# Reviewing a minibinder against adenine phosphoribosyltransferase

This site on *Pediococcus pentosaceus* adenine phosphoribosyltransferase mixes aromatic and aliphatic side chains with charged groups and loop backbone. A binder has to cover the greasy patches without burying their polar neighbours unpartnered.

Target sequence: MTLDLHDYVASIQDFPEKGVTFRDISPLMENGEAYRQATNAIIKFARDKGVEMIVGPEARGFIVGCPVAYEMGIGFAPARKKGKLPRETVKATYGLEYGKSELYLQKDAIKPGQKVLITDDLLATGGTIAATIELVEKLGGIVVGTAFFIELKDLNGREKIKDYDTLSLMEY

Starting binder, 65 residues: MTKLEELYEEMKKAKNFEEVIEVIRKIIREVPDIAKVFLEELQSMSFFELTQENVLDILEDMLGI

The predicted pose of the binder on its target:
């Protein structure tokens, strides 16, 4: 039976402030059938693109990507904030108008020419996913797609990744 | 000290989730220049990631510290 995955997202109105709707995916992760259905959709997307490696930024990119990697019998590599990965790394900086953020990937995580899917739970402004793409491409990987449980369309993150095939299971 | 720096220091003193949310609301109200960007960063979190530590990380990025 196919579930409507929107039923497994708790939408919290006027939180943290009036006029804002906060999207909580905890019910999706807590329900084995919903989680499996979401994961299976990403597995199909990955297989259709010949994906050979999964990369996911911390922390929820792991929650999405690791089950996909496991089922497909391929590897998973985490992108993490400064100071959280051992051995030699490359970095990407993604900018906010008011500051900086950095992501790191281990230098030996991706083989040149390897087909990579990048996973995360939520596509919002697109900063994190754009930085993750940069990390993979710095290592010579080919980003064949990105996949998300949720896309927040009002935040226009898809514009930052318009040149990449992108799967969003739910849109808000 | 700027208003954002004052609220960053207030966030460091928050003792529970309710106080974290109250400081978030103060930032939105009292620093309108950054409120849109700040809310966009918050909306990229899941509910269980809306914590003092993670909000401090956002504020530190915005302050360049």
């Amino acid at each position: 039976m196919t579930l409507d995955l929107h039923d497994y997202v708790a939408s919290i109105q006027d939180f943290p402030e009036k006029g804002v709707t906060f999207r909580d995916i905890s019910p999706l992760m807590e329900n084995g059938e919903a989680y499996r259905q979401a994961t299976n959709a990403i597995i199909k997307f990955a297989r259709d693109k010949g994906v050979e490696m999964i990369v996911g930024p911390e922390a929820r990119g792991f929650i999405v990507g690791c089950p996909v990697a496991y089922e497909m019998g391929i590897g998973f590599a985490p992108a993490r904030k400064k100071g959280k990965l051992p051995r030699e790394t490359v970095k990407a900086t993604y900018g906010l108008e008011y500051g900086k953020s950095e992501l790191y990937l281990q230098k030996d995580a991706i083989k040149p020419g390897q087909k990579v899917l990048i996973t995360d739970d939520l596509l919002a402004t697109g900063g994190t996913i754009a930085a993750t793409i940069e990390l993979v491409e710095k290592l010579g990987g080919i980003v064949v797609g990105t996949a998300f449980f949720i896309e927040l369309k009002d935040l226009n993150g898809r514009e930052k990744i318009k040149d990449y095939d992108t799967l969003s299971l739910m849109e808000y | 000290m700027t208003k954002l720096e004052e609220l960053y220091e207030e966030m460091k003193k928050a003792k529970n989730f309710e106080e974290v949310i109250e400081v978030i609301r103060k930032i939105i109200r009292e620093v309108p220049d950054i409120a849109k960007v700040f809310l966009e960063e918050l909306q990229s979190m899941s509910f269980f990631e809306l914590t003092q530590e993670n909000v401090l990380d956002i504020l530190e990025d915005m302050l360049g510290i």

All structures and binding outcomes here are predictions, with no experimental measurements behind them. Each candidate was made from, and compared with, the best design so far, called the reference.

## I34A/M62F

Binder loop residue Ile34 rested against target Tyr98, while Met62 only grazed Tyr98 and Gly99. With I34A/M62F, the binder ended up with about the same predicted binding, and the reference stayed. Ala34 still touched target Tyr98, and Phe62 reached Leu96 and Tyr98. Either neither mutation mattered much, or their effects cancelled.

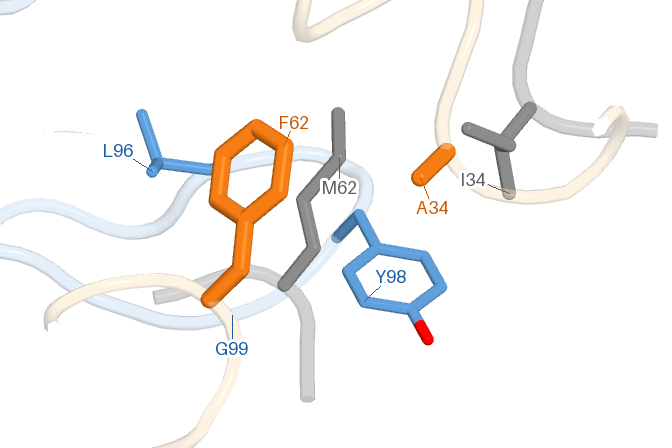
M62F and I34A beside target Leu96, Tyr98 and Gly99, with old side chains gray, new ones orange and target residues blue. Dashes in these pictures mark polar contacts in a single prediction; a bond that most other predictions lack is treated as absent in the text.

## V37S/M45I

Val37, in binder helix 3, had no steady partner, and loop residue Met45 brushed target Phe22, Arg23 and Arg60. Against the reference, V37S/M45I won on predicted binding and was kept. Ser37 hydrogen-bonded to target Glu97, while Ile45 stayed marginal. Offering the carboxylate a hydroxyl plausibly helped, though neither mutation was tested alone.

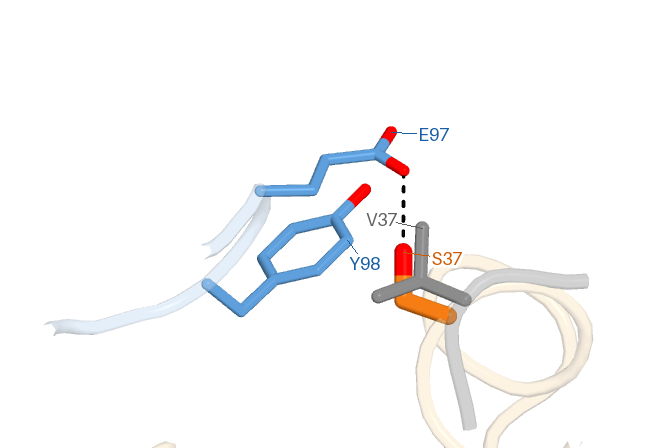
V37S beside target Glu97 and Tyr98.

## R25M/D61Y

Arg25, in binder helix 2, hydrogen-bonded to the backbone of target Pro16. Asp61, in helix 4, formed a salt bridge with target Lys81 and bonded to Ser101 and the Lys100 backbone. Predicted binding after R25M/D61Y was reduced, and the candidate was dropped. Met25 lay against target Pro16, and Tyr61 against Leu96 and Gly99 through Ser101. Packing apparently did not repay the lost polar bonds.

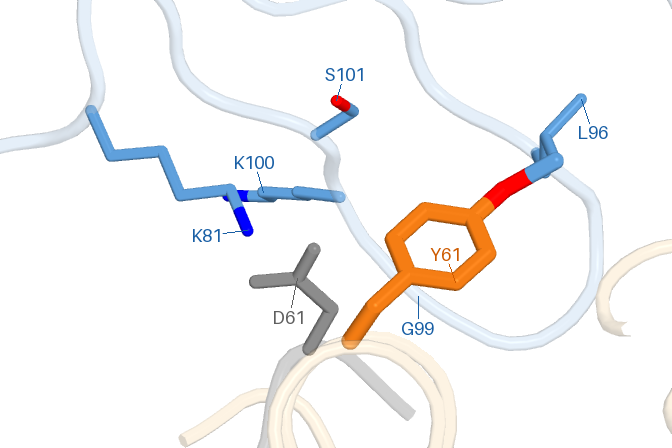
D61Y among target Lys81, Leu96, Lys100 and Ser101.

## E41D/L50A

Glu41, in binder helix 3, skimmed target Leu96 and Thr125, while loop residue Leu50 sat against Phe15 and Phe22. With E41D/L50A, modelled binding ended up far worse, and the reference stayed. The candidate could not be placed reliably, leaving no contacts to interpret. Lost hydrophobic cover over the target's rings is one possible cause.

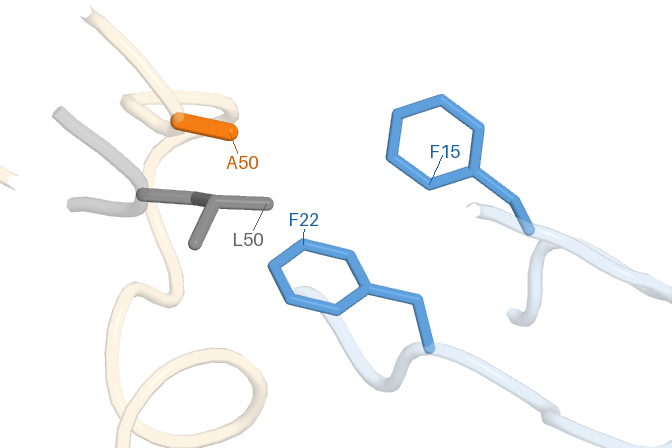
L50A beside target Phe15 and Phe22.

## Q43R/S44G

At the end of binder helix 3, Gln43 touched target Phe22 and Leu155, and the Ser44 backbone bonded to Arg60. Q43R/S44G beat the reference on predicted binding and was carried forward. Those contacts survived, and Arg43 added a salt bridge to target Asp154. That charge pair is a likely contributor, although glycine may also have eased the turn out of the helix.

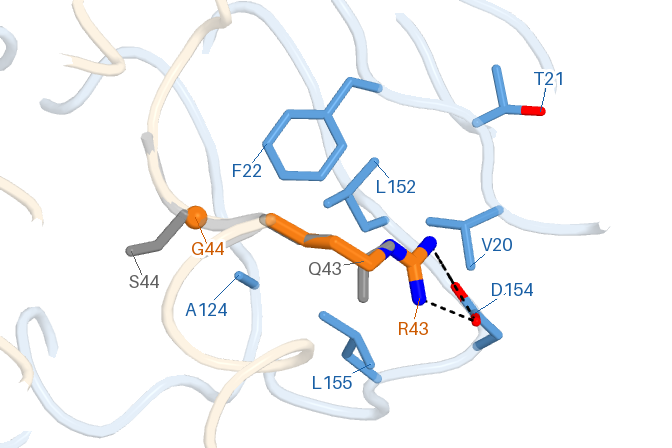
Q43R and S44G near target Phe22, Asp154 and Leu155.

## I21L/G44P

Ile21, in binder helix 2, leaned on target Phe15, and Gly44 held the backbone bond to target Arg60. Computed binding after I21L/G44P fell sharply, and both mutations were discarded. Leu21 touched target Phe15 and Pro16. Pro44 lost the bond and met target Phe22, which binder Arg43 no longer touched. Proline's rigid ring probably distorted the helix end.

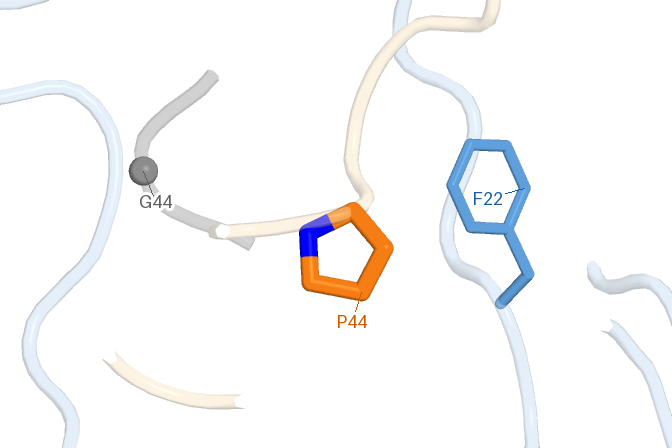
G44P beside target Phe22, with the old binder laid onto the new pose.

## E49Y/M62Y

Binder loop residue Glu49 formed a salt bridge with target Arg60, while Met62 hovered by Leu96, Tyr98 and Gly99. As for E49Y/M62Y, the binder was predicted to bind worse, so the reference stayed. Tyr49 lay against target Arg60 and Ile63, and Tyr62 against Leu96 and Tyr98. The salt bridge disappeared, as did binder Ser37's bond to target Glu97. Either tyrosine could have been responsible.

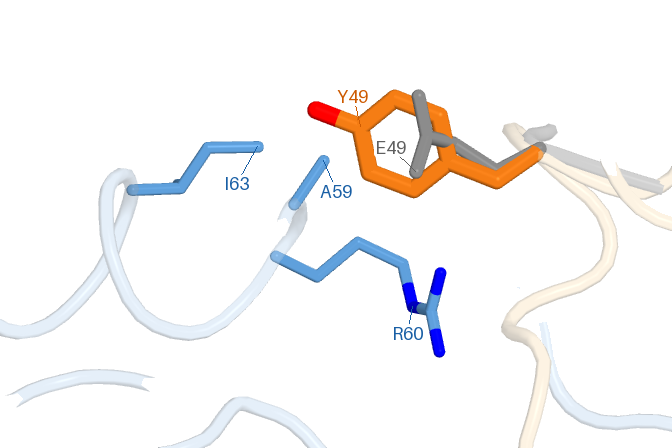
E49Y beside target Ala59, Arg60 and Ile63.

## I28L/F48S

Ile28, in binder helix 2, touched target Pro16 and Glu17, and loop residue Phe48 covered target Ile25, Ser26 and Met29. Against the reference, I28L/F48S won on computed binding and was adopted. Leu28 retained only Pro16, while Ser48 and its neighbour Ser46 gained hydrogen bonds to target Asp24. Small hydroxyl side chains may suit this acidic spot better than a ring.

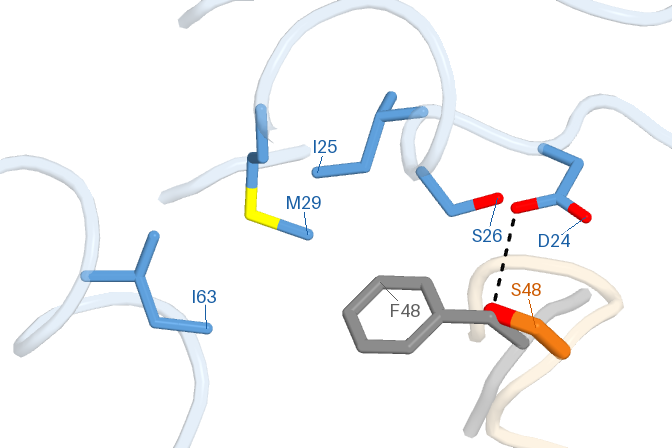
F48S beside target Asp24, Ile25, Ser26 and Met29.

## R25L/S46E

Binder Arg25 bonded to the target's Pro16 backbone, and Ser46 to its Asp24 and Ile25 backbone. Modelled binding after R25L/S46E was reduced, and the pair was dropped. Leu25 merely rested on Pro16. Glu46 gained a salt bridge to target Arg60 but approached Asp24 and Asp121, and binder Ser48 lost its Asp24 bond. Charge repulsion plausibly added to the cost of the missing hydrogen bonds.

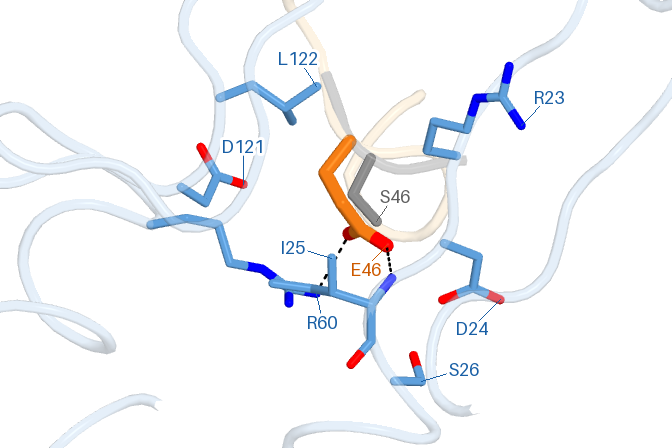
S46E among target Asp24, Ile25, Arg60 and Asp121.

## R25W/F47H

Binder Arg25 held its bond to target Pro16, while loop residue Phe47 nestled among target Ile12, Phe15, Phe22 and Asp24, pairing backbones with Arg23. With R25W/F47H, predicted binding ended up far worse, and the reference stayed. Both replacements kept these contacts, so contacts alone do not explain the loss. The more polar histidine may suit a hydrophobic pocket poorly, but tryptophan cannot be cleared.

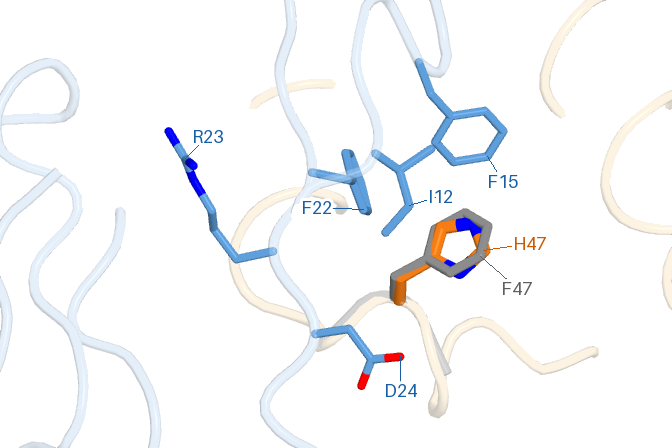
F47H among target Ile12, Phe15, Phe22, Arg23 and Asp24.

## D61M

Binder Asp61 engaged target Lys81, Lys100 and Ser101. Against the reference, D61M tied on predicted binding and was not adopted. Met61 kept the backbone bond to target Lys100 and also touched Tyr94, Leu96 and Ser101, while binder Asp57 took over the Lys81 salt bridge. Together these probably compensated for the missing carboxylate.

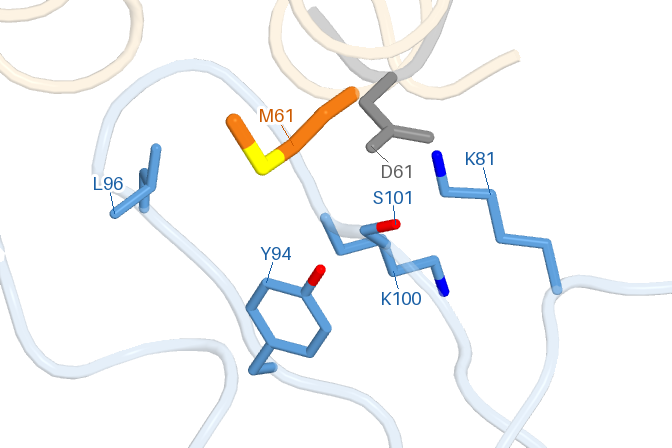
D61M among target Lys81, Tyr94, Leu96, Lys100 and Ser101.

## L28I

Binder Leu28 rested on target Pro16, and L28I restored the starting residue. Computed binding afterwards was essentially unchanged, so leucine stayed. Ile28 touched the same proline. Because this reversal cost little, F48S probably supplied the earlier gain from I28L/F48S.

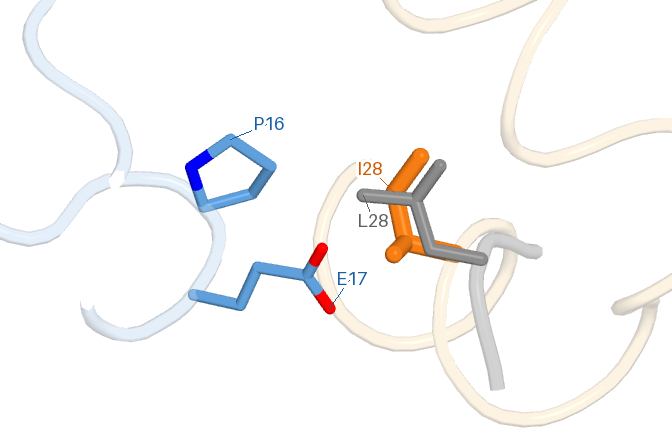
L28I beside target Pro16 and Glu17.

## I34K/S46T

Binder Ile34 touched target Tyr98, and Ser46 bonded to target Asp24 and Ile25. As for I34K/S46T, the candidate was expected to bind worse and was set aside. Lys34 still met Tyr98. Thr46 kept the backbone bond to Ile25 and pressed against that residue, but lost the Asp24 bond. Its extra methyl may have misdirected the hydroxyl, although lysine could also have contributed.

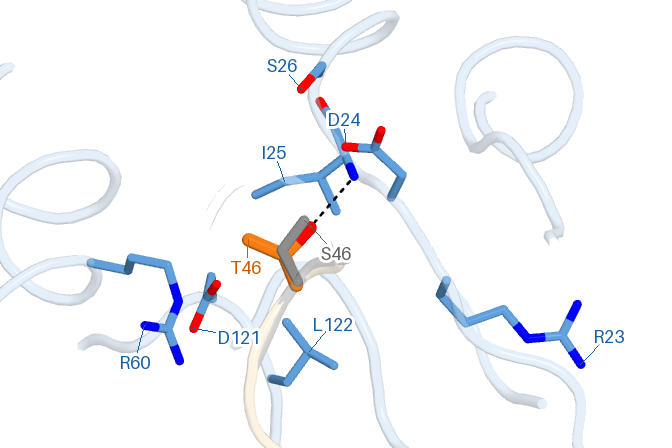
S46T near target Asp24, Ile25, Ser26 and Arg60.

## L39Y

Leu39, in binder helix 3, fitted against target Pro16 and Val20. Against the reference, L39Y lost heavily on predicted binding and was discarded. Tyr39 kept Val20 and bonded to the target's Thr21 backbone, but both it and binder Ile24 lost Pro16. The larger ring probably disrupted a close fit that the new hydrogen bond could not replace.

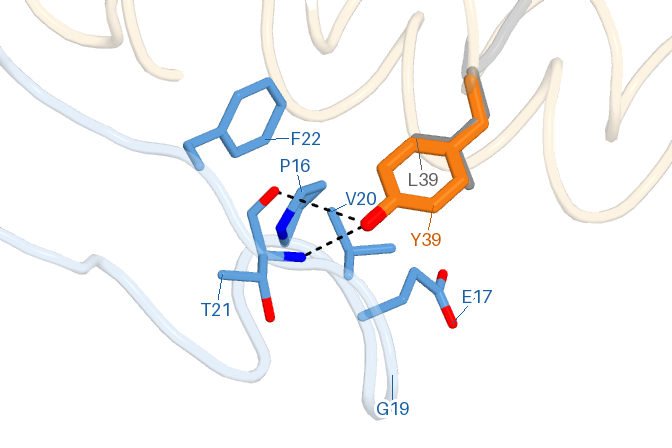
L39Y beside target Pro16, Val20 and Thr21.

## I34P/L42Y

Binder Ile34 lay against target Tyr98, and Leu42, in helix 3, against target Phe22. Predicted binding after I34P/L42Y was greatly reduced, and the reference stayed. No dependable bound arrangement emerged, so explanations are speculative: proline may have strained the binder's loop, or tyrosine may have crowded the interface.

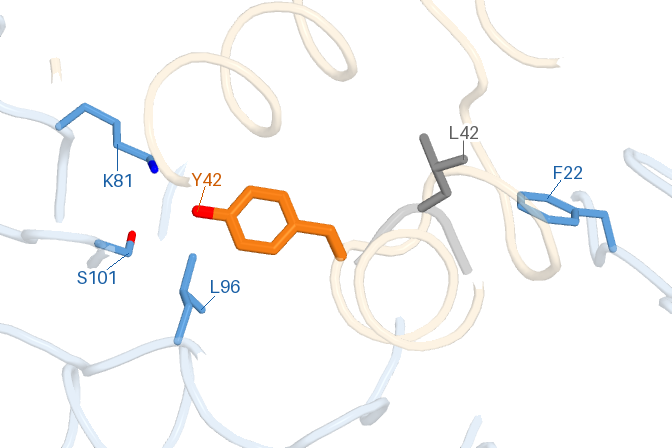
L42Y near target Phe22, Lys81, Leu96 and Ser101, with the variant laid onto the earlier design's pose.

## E49F

In this reference, binder Glu49 touched target Arg60 without a salt bridge. With E49F, the binder ended up with better predicted binding, and the mutation was kept. Phe49 spread across target Met29, Arg60 and Ile63, while binder Ser48 gained bonds to Asp24 and Ser26. The ring probably restored cover over Met29 that F48S had removed. The earlier Tyr49 differed in having a hydroxyl, a companion mutation, Phe48 next door and a salt bridge to lose.

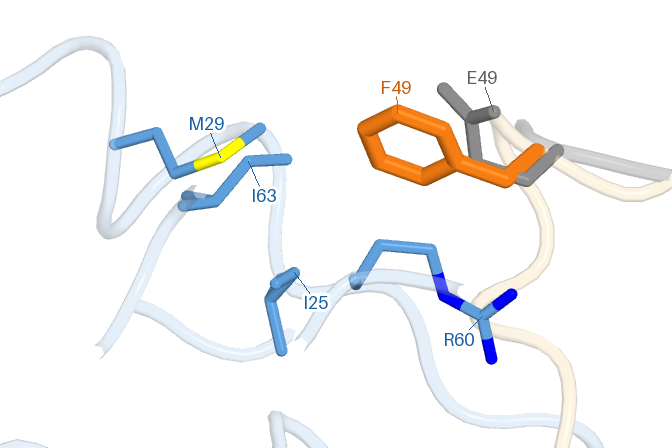
E49F among target Ile25, Met29, Arg60 and Ile63.

## I28L/V37S/Q43R/S44G/M45I/F48S/E49F

The E49F candidate, carrying all these mutations, was the best overall. It was predicted to bind far better than the starting design, with a confidently modelled interface.

Final sequence: MTKLEELYEEMKKAKNFEEVIEVIRKILREVPDIAKSFLEELRGISFSFLTQENVLDILEDMLGI

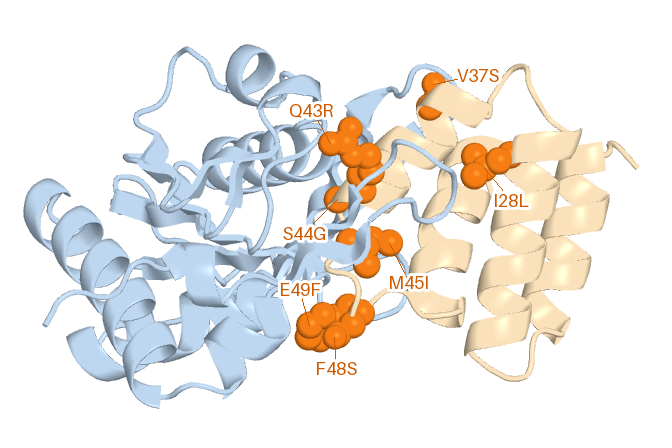
The final complex, with the target pale blue, the binder pale orange and side chains that differ from the start as orange spheres.

The predictions favored a binder loop that alternates small polar and aromatic side chains: Ser46 and Ser48 at target Asp24, Phe47 among target Ile12, Phe15 and Phe22, and Phe49 over target Met29, Arg60 and Ile63. They also favored aliphatic Leu39 against target Pro16 and Val20. Positions 39 and 49 had the cleanest evidence, followed by 48.

Paired mutations supported binder Ser37 at target Glu97, Arg43 at target Asp154 and a flexible Gly44. They also argued for retaining binder Arg25, Leu42 and Leu50, though none was tested alone. Binder position 28 accepted leucine or isoleucine, and 61 accepted aspartate or methionine.

The predictions disfavored tyrosine at binder position 39. With less certain attribution, they also weighed against proline at 34 or 44, an acidic or branched residue at 46, histidine at 47, and enlarging Leu42 or trimming Leu50 beside the target's aromatic patch.